The binder covers a patch of loops and short helical stretches on a thioredoxin-family thiol-disulfide isomerase from the Terrabacteria group. The surface mixes aromatic and aliphatic side chains with charged ones and exposed backbone, and the binder is a helical miniprotein of 69 residues.

Target sequence: MPLRMGTPLPELTGATEWINGEVTREQLLGSPVLVHFFAKSCPICHDNMPTVAEWRDRYADLGLKVVAIHMPREQSDTDLEAVRADIEALGIKEPCAIDNLHAIGERFENQLWPAYYVFDAEGVMRGRAGGYAGLRMIEPILKRVLGVEEATV

Starting binder sequence: SRERAEREEERRANLGYARLHLAQAVEQLKYLRREFERNGSLDAIEEGDVEAFLEALDNARARLEKARQ

Here is the predicted structure of the unmutated complex.
Amino acid sequence: MPLRMGTPLPELTGATEWINGEVTREQLLGSPVLVHFFAKSCPICHDNMPTVAEWRDRYADLGLKVVAIHMPREQSDTDLEAVRADIEALGIKEPCAIDNLHAIGERFENQLWPAYYVFDAEGVMRGRAGGYAGLRMIEPILKRVLGVEEATV
Amino acid sequence: SRERAEREEERRANLGYARLHLAQAVEQLKYLRREFERNGSLDAIEEGDVEAFLEALDNARARLEKARQ
Repeated sequence: MPLRMGTPLPELTGATEWINGEVTREQLLGSPVLVHFFAKSCPICHDNMPTVAEWRDRYADLGLKVVAIHMPREQSDTDLEAVRADIEALGIKEPCAIDNLHAIGERFENQLWPAYYVFDAEGVMRGRAGGYAGLRMIEPILKRVLGVEEATV
Repeated sequence: SRERAEREEERRANLGYARLHLAQAVEQLKYLRREFERNGSLDAIEEGDVEAFLEALDNARARLEKARQ
């Protein structure tokens, strides 16, 4: 079952490995946060990565922190060398947890690939979305947390 | 035996992955149902939304088949 609205940002402990540096919940507090889940075996996740990277770079000046979580959905997703290569190929430059044991994923109660979770600077979840429609559903929530003006009707 | 234990571990892993893919399929189906009911049409539903649901279901089926071997 996915996290409920208003849920505090979960602890990010228990990762098998961190790529591009480790980040803790405490270090994220004070900033708006986008957490995104993916897997090497997930084509939709791969298709969406350029958009996630664009948001990371564009909204950095507004204080956005981005964290990636690789959460296996099949046995081949647990191969560390393959996952590291996938992370590099995808252009993931943000801290990325390799979550082979689902320790982080279970705290998020994540059930979708891809999945996107937006938290405000107080560590309160303001939205979540996932699956094929995930990016288009989460984008207005992300913009609202960042204080970015929405496009007019 | 070790072979028996290995087969049971593999079965358990495949059942675990099947559960994840079934959860994915359920969420994709809920999305499709909600958009149809809200809009009264399929205009807001992209072909990819349907394909994602079908793929999740196929993935779940594949894991269940492996668990039965």

Every structure here is a model, and every verdict on binding is a prediction drawn from the modeled interface rather than a measurement.

At the start, the binder's first helix runs across the patch. Its Y17 and H21 meet the target around R73, its L20, A23, Q24 and E27 lie along target residues Q111 to W113, and its Q28 and Y31 reach the region of target Y132 and A133. Binder E46, in the connecting loop, and D49, in the second helix, both contact target Y132 and R136. Each trial mutates the template, meaning the best design so far, and is compared with it.

Trial 1 combines A23H, Q24Y and G48W, and the variant is expected to be a much weaker binder. In the template, binder A23 rests against target Q111, Q24 lies on L112 and hydrogen bonds to the backbone of W113, and G48 grazes Y132. The variant cannot be placed reliably on the target. All three side chains grow, so crowding is plausible, though the blame cannot be divided among them.

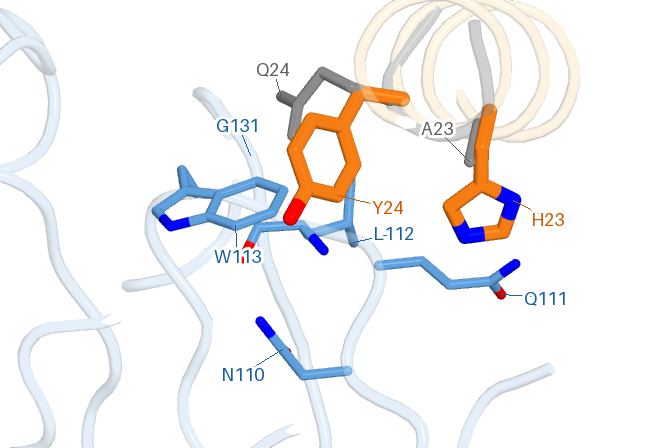
Q24Y and A23H overlaid on the template's pose near target Q111, L112 and W113, with old side chains gray, new ones orange and target residues blue. Here and below, any dashes link polar atoms that lie close in one sampled model; only those that persist from model to model count as bonds in the text.

Trial 2 makes Q28E and F53Y, giving what is predicted to be a stronger binder. Binder E28 keeps the glutamine's hydrogen bond to the backbone of target Y132 and adds packing against G131. A carboxylate is a good acceptor for a backbone NH, which may suit this loop. Position 53 makes no lasting target contact with either ring, so E28 is the likelier contributor, but it is not tested alone. Both mutations enter the template.

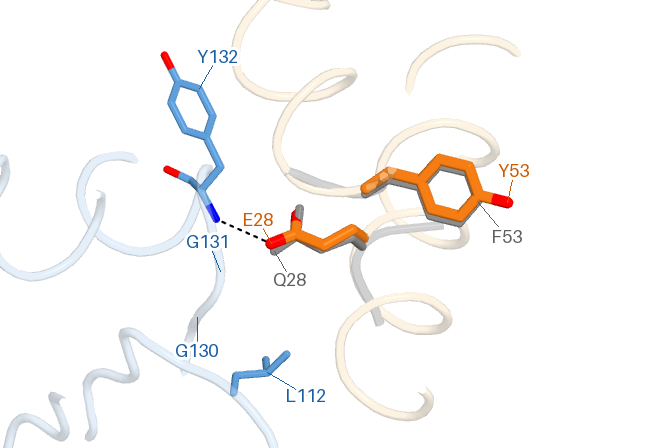
Q28E and F53Y, with target L112, G131 and Y132.

With Y17H, E27P and E46M, trial 3 is expected to bind far more weakly. The replaced side chains span the interface: binder Y17 covers target P72 through Q75, E27 lies against L112, and E46 engages Y132 and R136. No trustworthy bound arrangement emerges. Proline in mid-helix removes a backbone hydrogen bond and is a natural suspect, although the other two mutations may also matter.

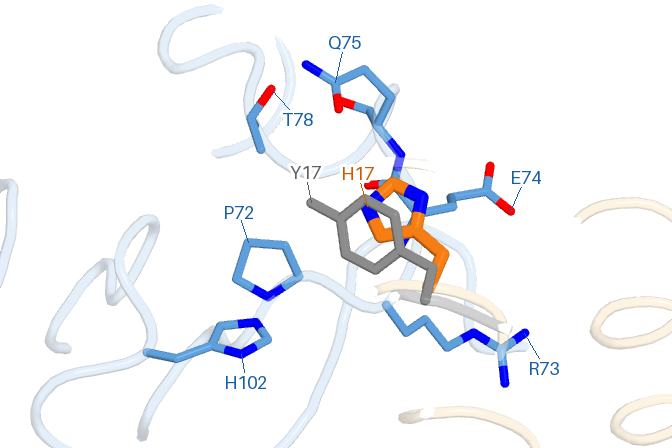
Y17H overlaid on the template's pose, beside target P72, R73, E74 and Q75.

Trial 4 pairs L20A with N59V, and a much weaker binder is predicted. Binder position 20 still touches target W113 as alanine, while position 59, in the second helix, trades a glancing contact with R73 for one with E74. These contacts hardly explain so large a drop. One possibility is that a methyl group covers much less of the tryptophan than leucine does.

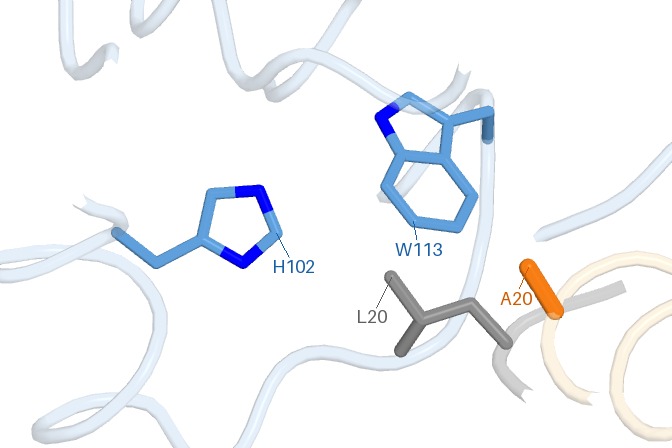
L20A, with target H102 and W113.

Trial 5 tests E46M alone, which is expected to weaken binding. The binder's glutamate packs and hydrogen bonds with target Y132 and forms a salt bridge with R136, whereas methionine holds no steady contact with the target. The loop appears to lose its hold on this edge of the site. The decline is smaller than in trial 3, suggesting that the other mutations there added to the damage.

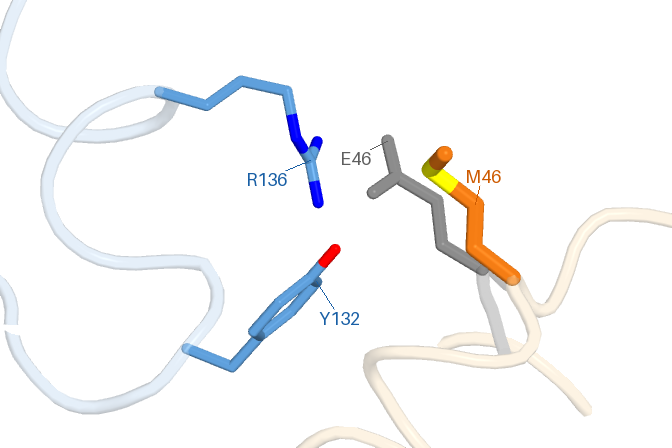
E46M, with target Y132 and R136.

Y17R, E28N and N59D make up trial 6, expected to be a far weaker binder. The binder gives up its aromatic ring against target P72 to Q75, shortens the side chain that reaches the Y132 backbone, and places an acid where N59 brushes R73. The model finds no convincing way to dock it. Arginine at 17 could be repelled by target R73, and asparagine at 28 could fall short, but neither idea is isolated here.

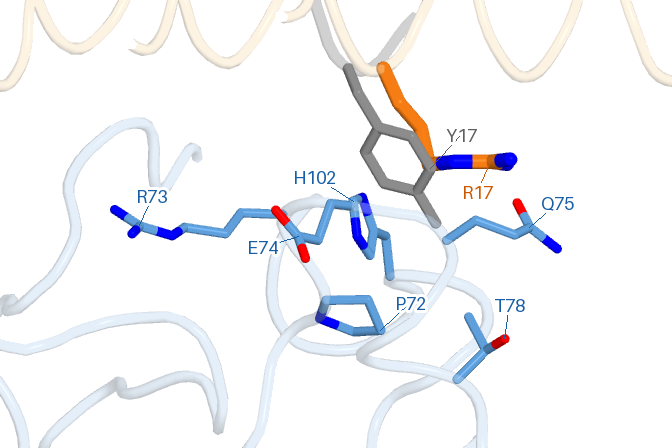
Y17R overlaid on the template's pose, near target P72, R73, E74 and Q75.

Trial 7 introduces G16R, I45V and R63Q, and the result is expected to be a stronger binder. Binder positions 16 and 45 have no steady target contact before or after, and position 63 only skims the target, at E74 as arginine and at R73 and E74 as glutamine. Binder L20 does gain packing against target Q111. The contacts leave the cause unclear, though replacing glycine may stabilize the first helix, and removing a positive charge near target R73 may help. All three mutations are carried forward.

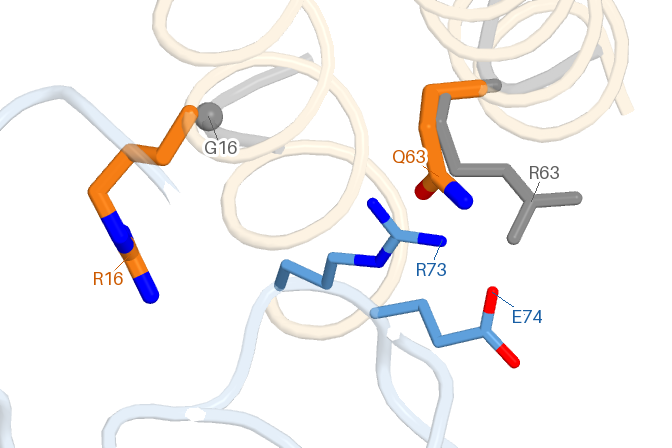
R63Q and G16R, with target R73 and E74.

In trial 8, Y31F leaves predicted binding about the same. The binder's ring still lies against target A133 and M137, but without the hydroxyl it loses the hydrogen bond to R136. That bond apparently adds little, as often happens when water can take a polar partner's place. The template keeps its tyrosine.

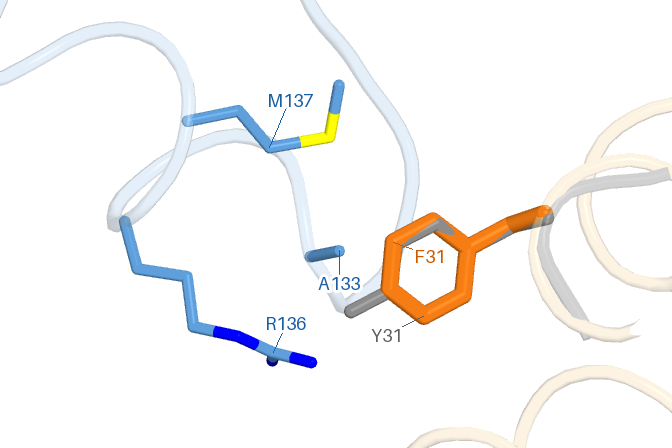
Y31F, with target A133, R136 and M137.

Trial 9 makes E28A, which is expected to be a weaker binder. Alanine loses both the packing against target G131 and the hydrogen bond to the Y132 backbone. As a lone mutation, it gives direct evidence that the binder's side chain here contributes, probably by being long and polar enough to reach the target's main chain.

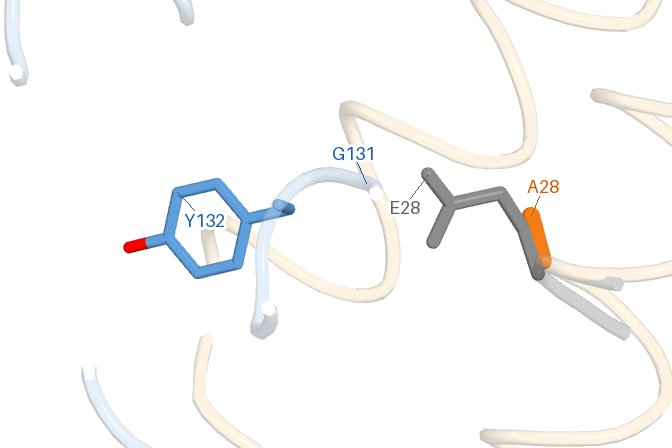
E28A, with target G131 and Y132.

Trial 10 brings together E46D and Q63M, with essentially no change in expected binding. The binder's shorter D46 still packs and hydrogen bonds with target Y132 but no longer reaches R136, while M63 settles against target E74. Either the salt bridge is dispensable or the new packing offsets its loss. Neither mutation is kept.

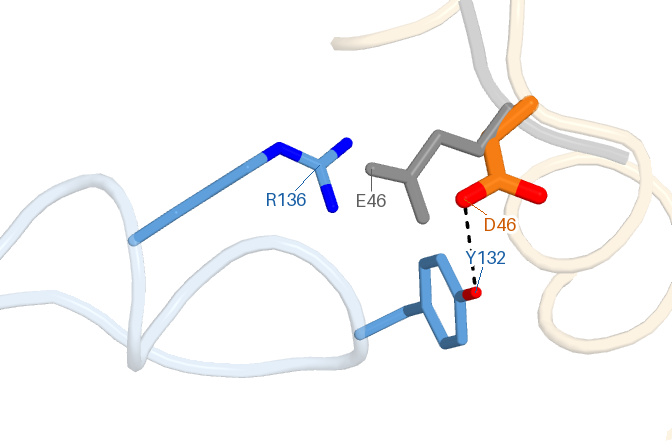
E46D, with target Y132 and R136.

E46R, in trial 11, is also predicted to bind about as well as the template. Binder R46 lies against target Y132 and R136, despite bringing like charges together. Elsewhere, binder E55 gains a salt bridge to target R73 and Y17 loses touch with Q75, so compensation is possible. Glutamate, aspartate and arginine at 46 all stay on Y132, while methionine does not, which suggests that this contact matters more than the sign of the charge. The template retains E46.

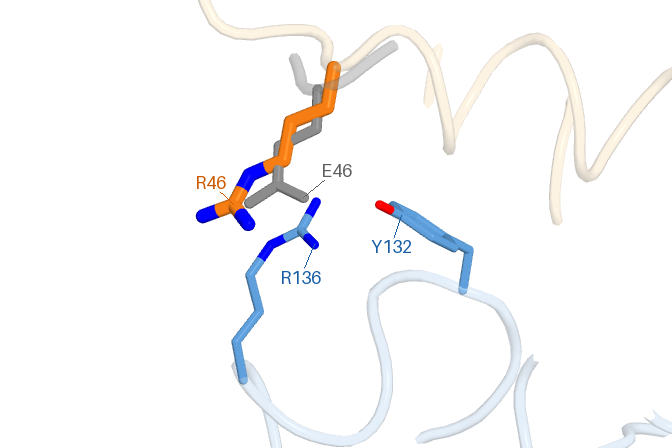
E46R, with target Y132 and R136.

Trial 12 applies E27I and Q63L, and the expectation is a weaker binder. Binder I27 lies against target L112 just as the glutamate does, and L63 only grazes R73. Meanwhile, binder E28 loses its packing with target G131, and A52 loses its own with Y132. A small shift in how the binder sits may be responsible, though it cannot be assigned to either mutation.

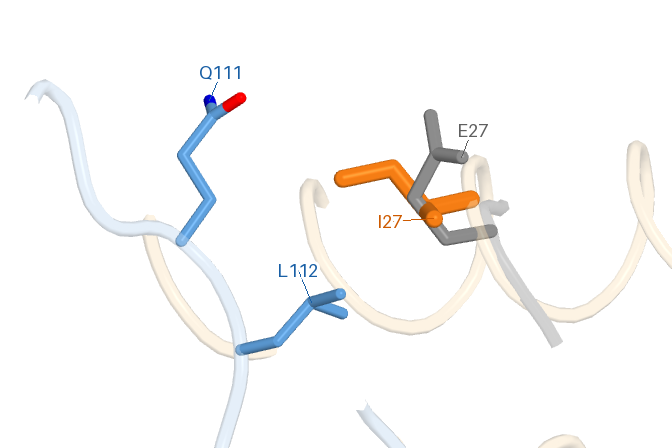
E27I, with target Q111 and L112.

Trial 13, carrying L20R, Q24K and Q63R, is expected to be a much weaker binder. In the template, L20 nestles against target Q111 and W113, Q24 hydrogen bonds to the W113 backbone, and Q63 lies at the fringe near R73 and E74. The variant has no dependable bound position. Positive charges at 20 and 24 would probably be costly to bury in the middle of the interface, and lysine cannot accept a hydrogen bond as glutamine can.

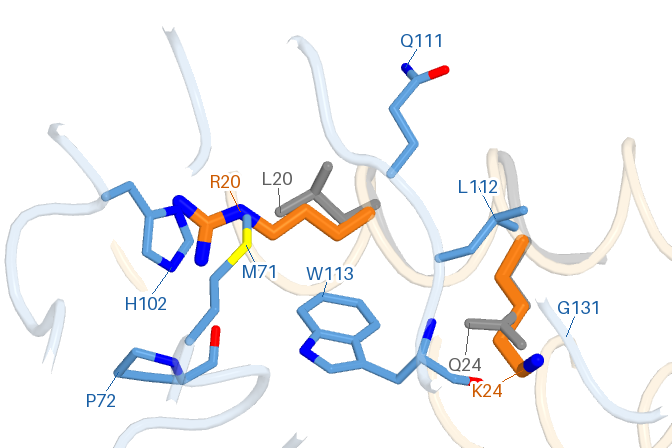
Q24K and L20R overlaid on the template's pose, among target Q111, L112 and W113.

Trial 14 makes the single mutation D49A, and a stronger binder is expected. Alanine gives up the salt bridge to target R136 but stays against Y132. Binder E28 and Y31 now pack against Y132 as well, and E55 reaches target P43, while Y31 leaves M137. The small side chain may let the binder close more snugly around the tyrosine, and alanine also favors a helix more than aspartate does. D49A joins the template.

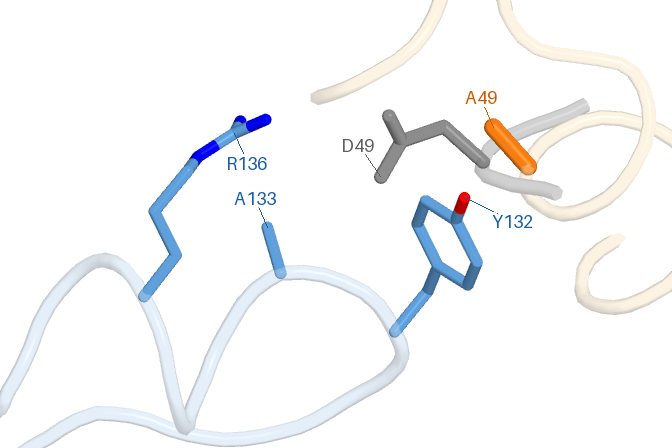
D49A, with target Y132, A133 and R136.

Trial 15 combines Y17K, L20F and A49Q, for a predicted large loss of binding. These replace the binder's ring against target P72, R73, E74 and H102, its leucine against Q111 and W113, and its alanine against Y132. The complex cannot be modeled with confidence. Lost aromatic packing at 17 and added bulk at 20 and 49 are all possible causes.

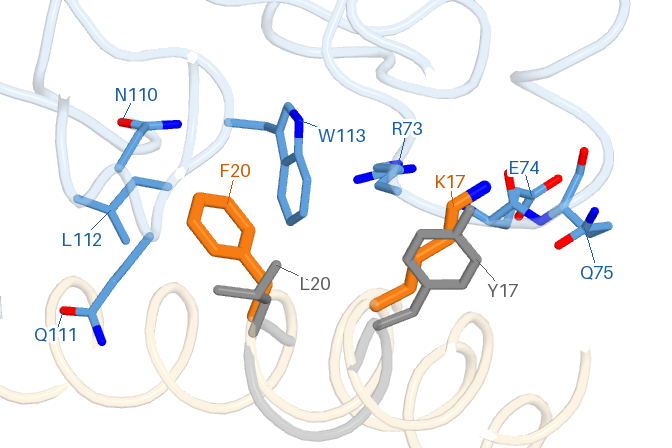
L20F and Y17K overlaid on the template's pose, near target R73, E74, Q111 and W113.

N14Q and A49D, in trial 16, are expected to give a weaker binder. Binder position 14 loses only a faint contact with target Q75. Aspartate at 49 restores the salt bridge to R136, but binder E28 and Y31 stop packing against target Y132, and E55 leaves P43. This mirrors trial 14 and supports the inference that the packing allowed by alanine is worth more than the ion pair.

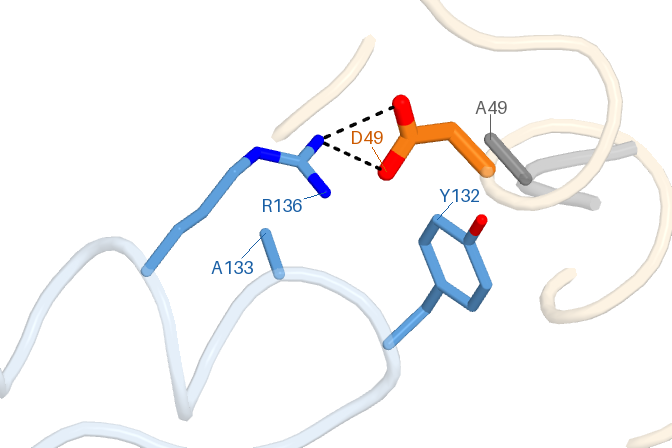
A49D, with target Y132, A133 and R136.

Trial 17 makes L20V and Y31L, and the variant is expected to bind much more weakly. Binder V20 keeps target W113 but exchanges Q111 for R73. Binder L31 moves onto L112, abandoning Y132, A133 and R136. E28 also shifts to L112, losing G131 and its backbone hydrogen bond, and Y17 loses H102. The first helix seems to slip out of place, with either mutation or both responsible.

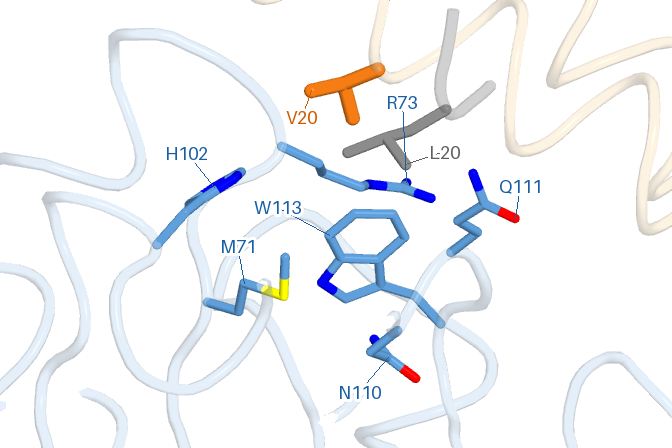
L20V, with target R73, Q111 and W113.

Trial 18 tries R12E and V50I, and predicted binding is effectively unchanged. Neither binder position holds a steady target contact before or after, which is probably why even a charge reversal is tolerated. The template stays as it is.

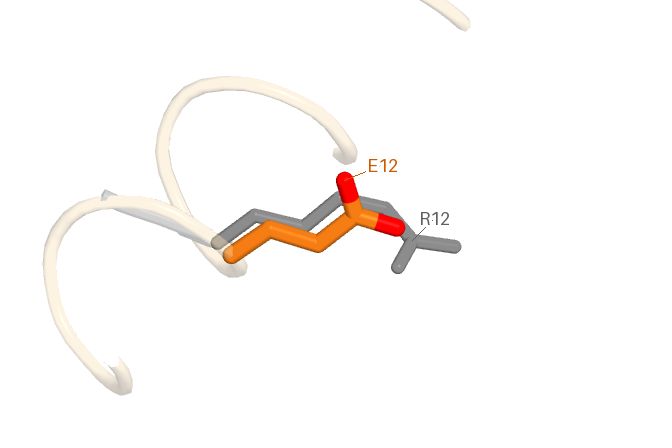
R12E, with no target residue near enough to be drawn.

The best design overall comes from trial 14 and carries G16R, Q28E, I45V, D49A, F53Y and R63Q. It is expected to be a much stronger binder than the starting design, and its interface is modeled with confidence. In this final model, binder R16 also hydrogen bonds to target H102, a contact not evident when the mutation first appears.

Final binder sequence: SRERAEREEERRANLRYARLHLAQAVEELKYLRREFERNGSLDAVEEGAVEAYLEALDNARAQLEKARQ

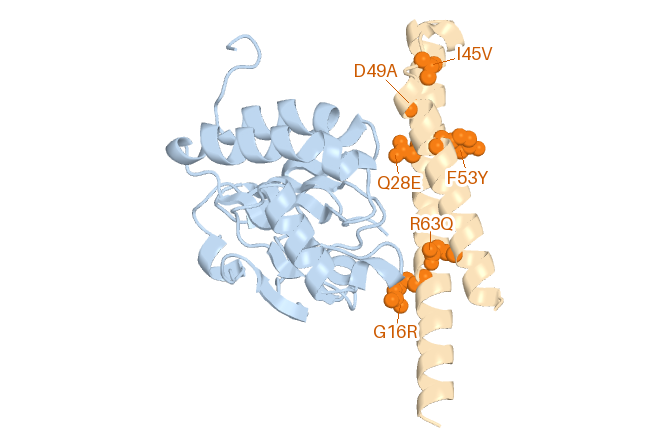
The whole final complex, with the target pale blue, the binder pale orange and side chains that differ from the start shown as orange spheres.

Against this target, the predictions favor a binder that gathers closely around target Y132. That calls for a long polar side chain such as glutamate at binder position 28 to reach the backbone, an aromatic ring at 31 with or without a hydroxyl, a small alanine at 49, and a polar side chain at 46 that stays on the tyrosine. Along the rest of the first helix, they favor keeping Y17 against the target's P72 to E74 loop, L20 against Q111 and W113, and Q24 bonded to the W113 backbone. Every variant that replaces one of these three is predicted to be far weaker, although each also carries other mutations.

The predictions argue against large or positively charged residues in the middle of this face, shrinking L20, putting proline in the first helix, and using alanine at 28 or methionine at 46. They also discourage pursuing a salt bridge to target R136 at the expense of packing around Y132.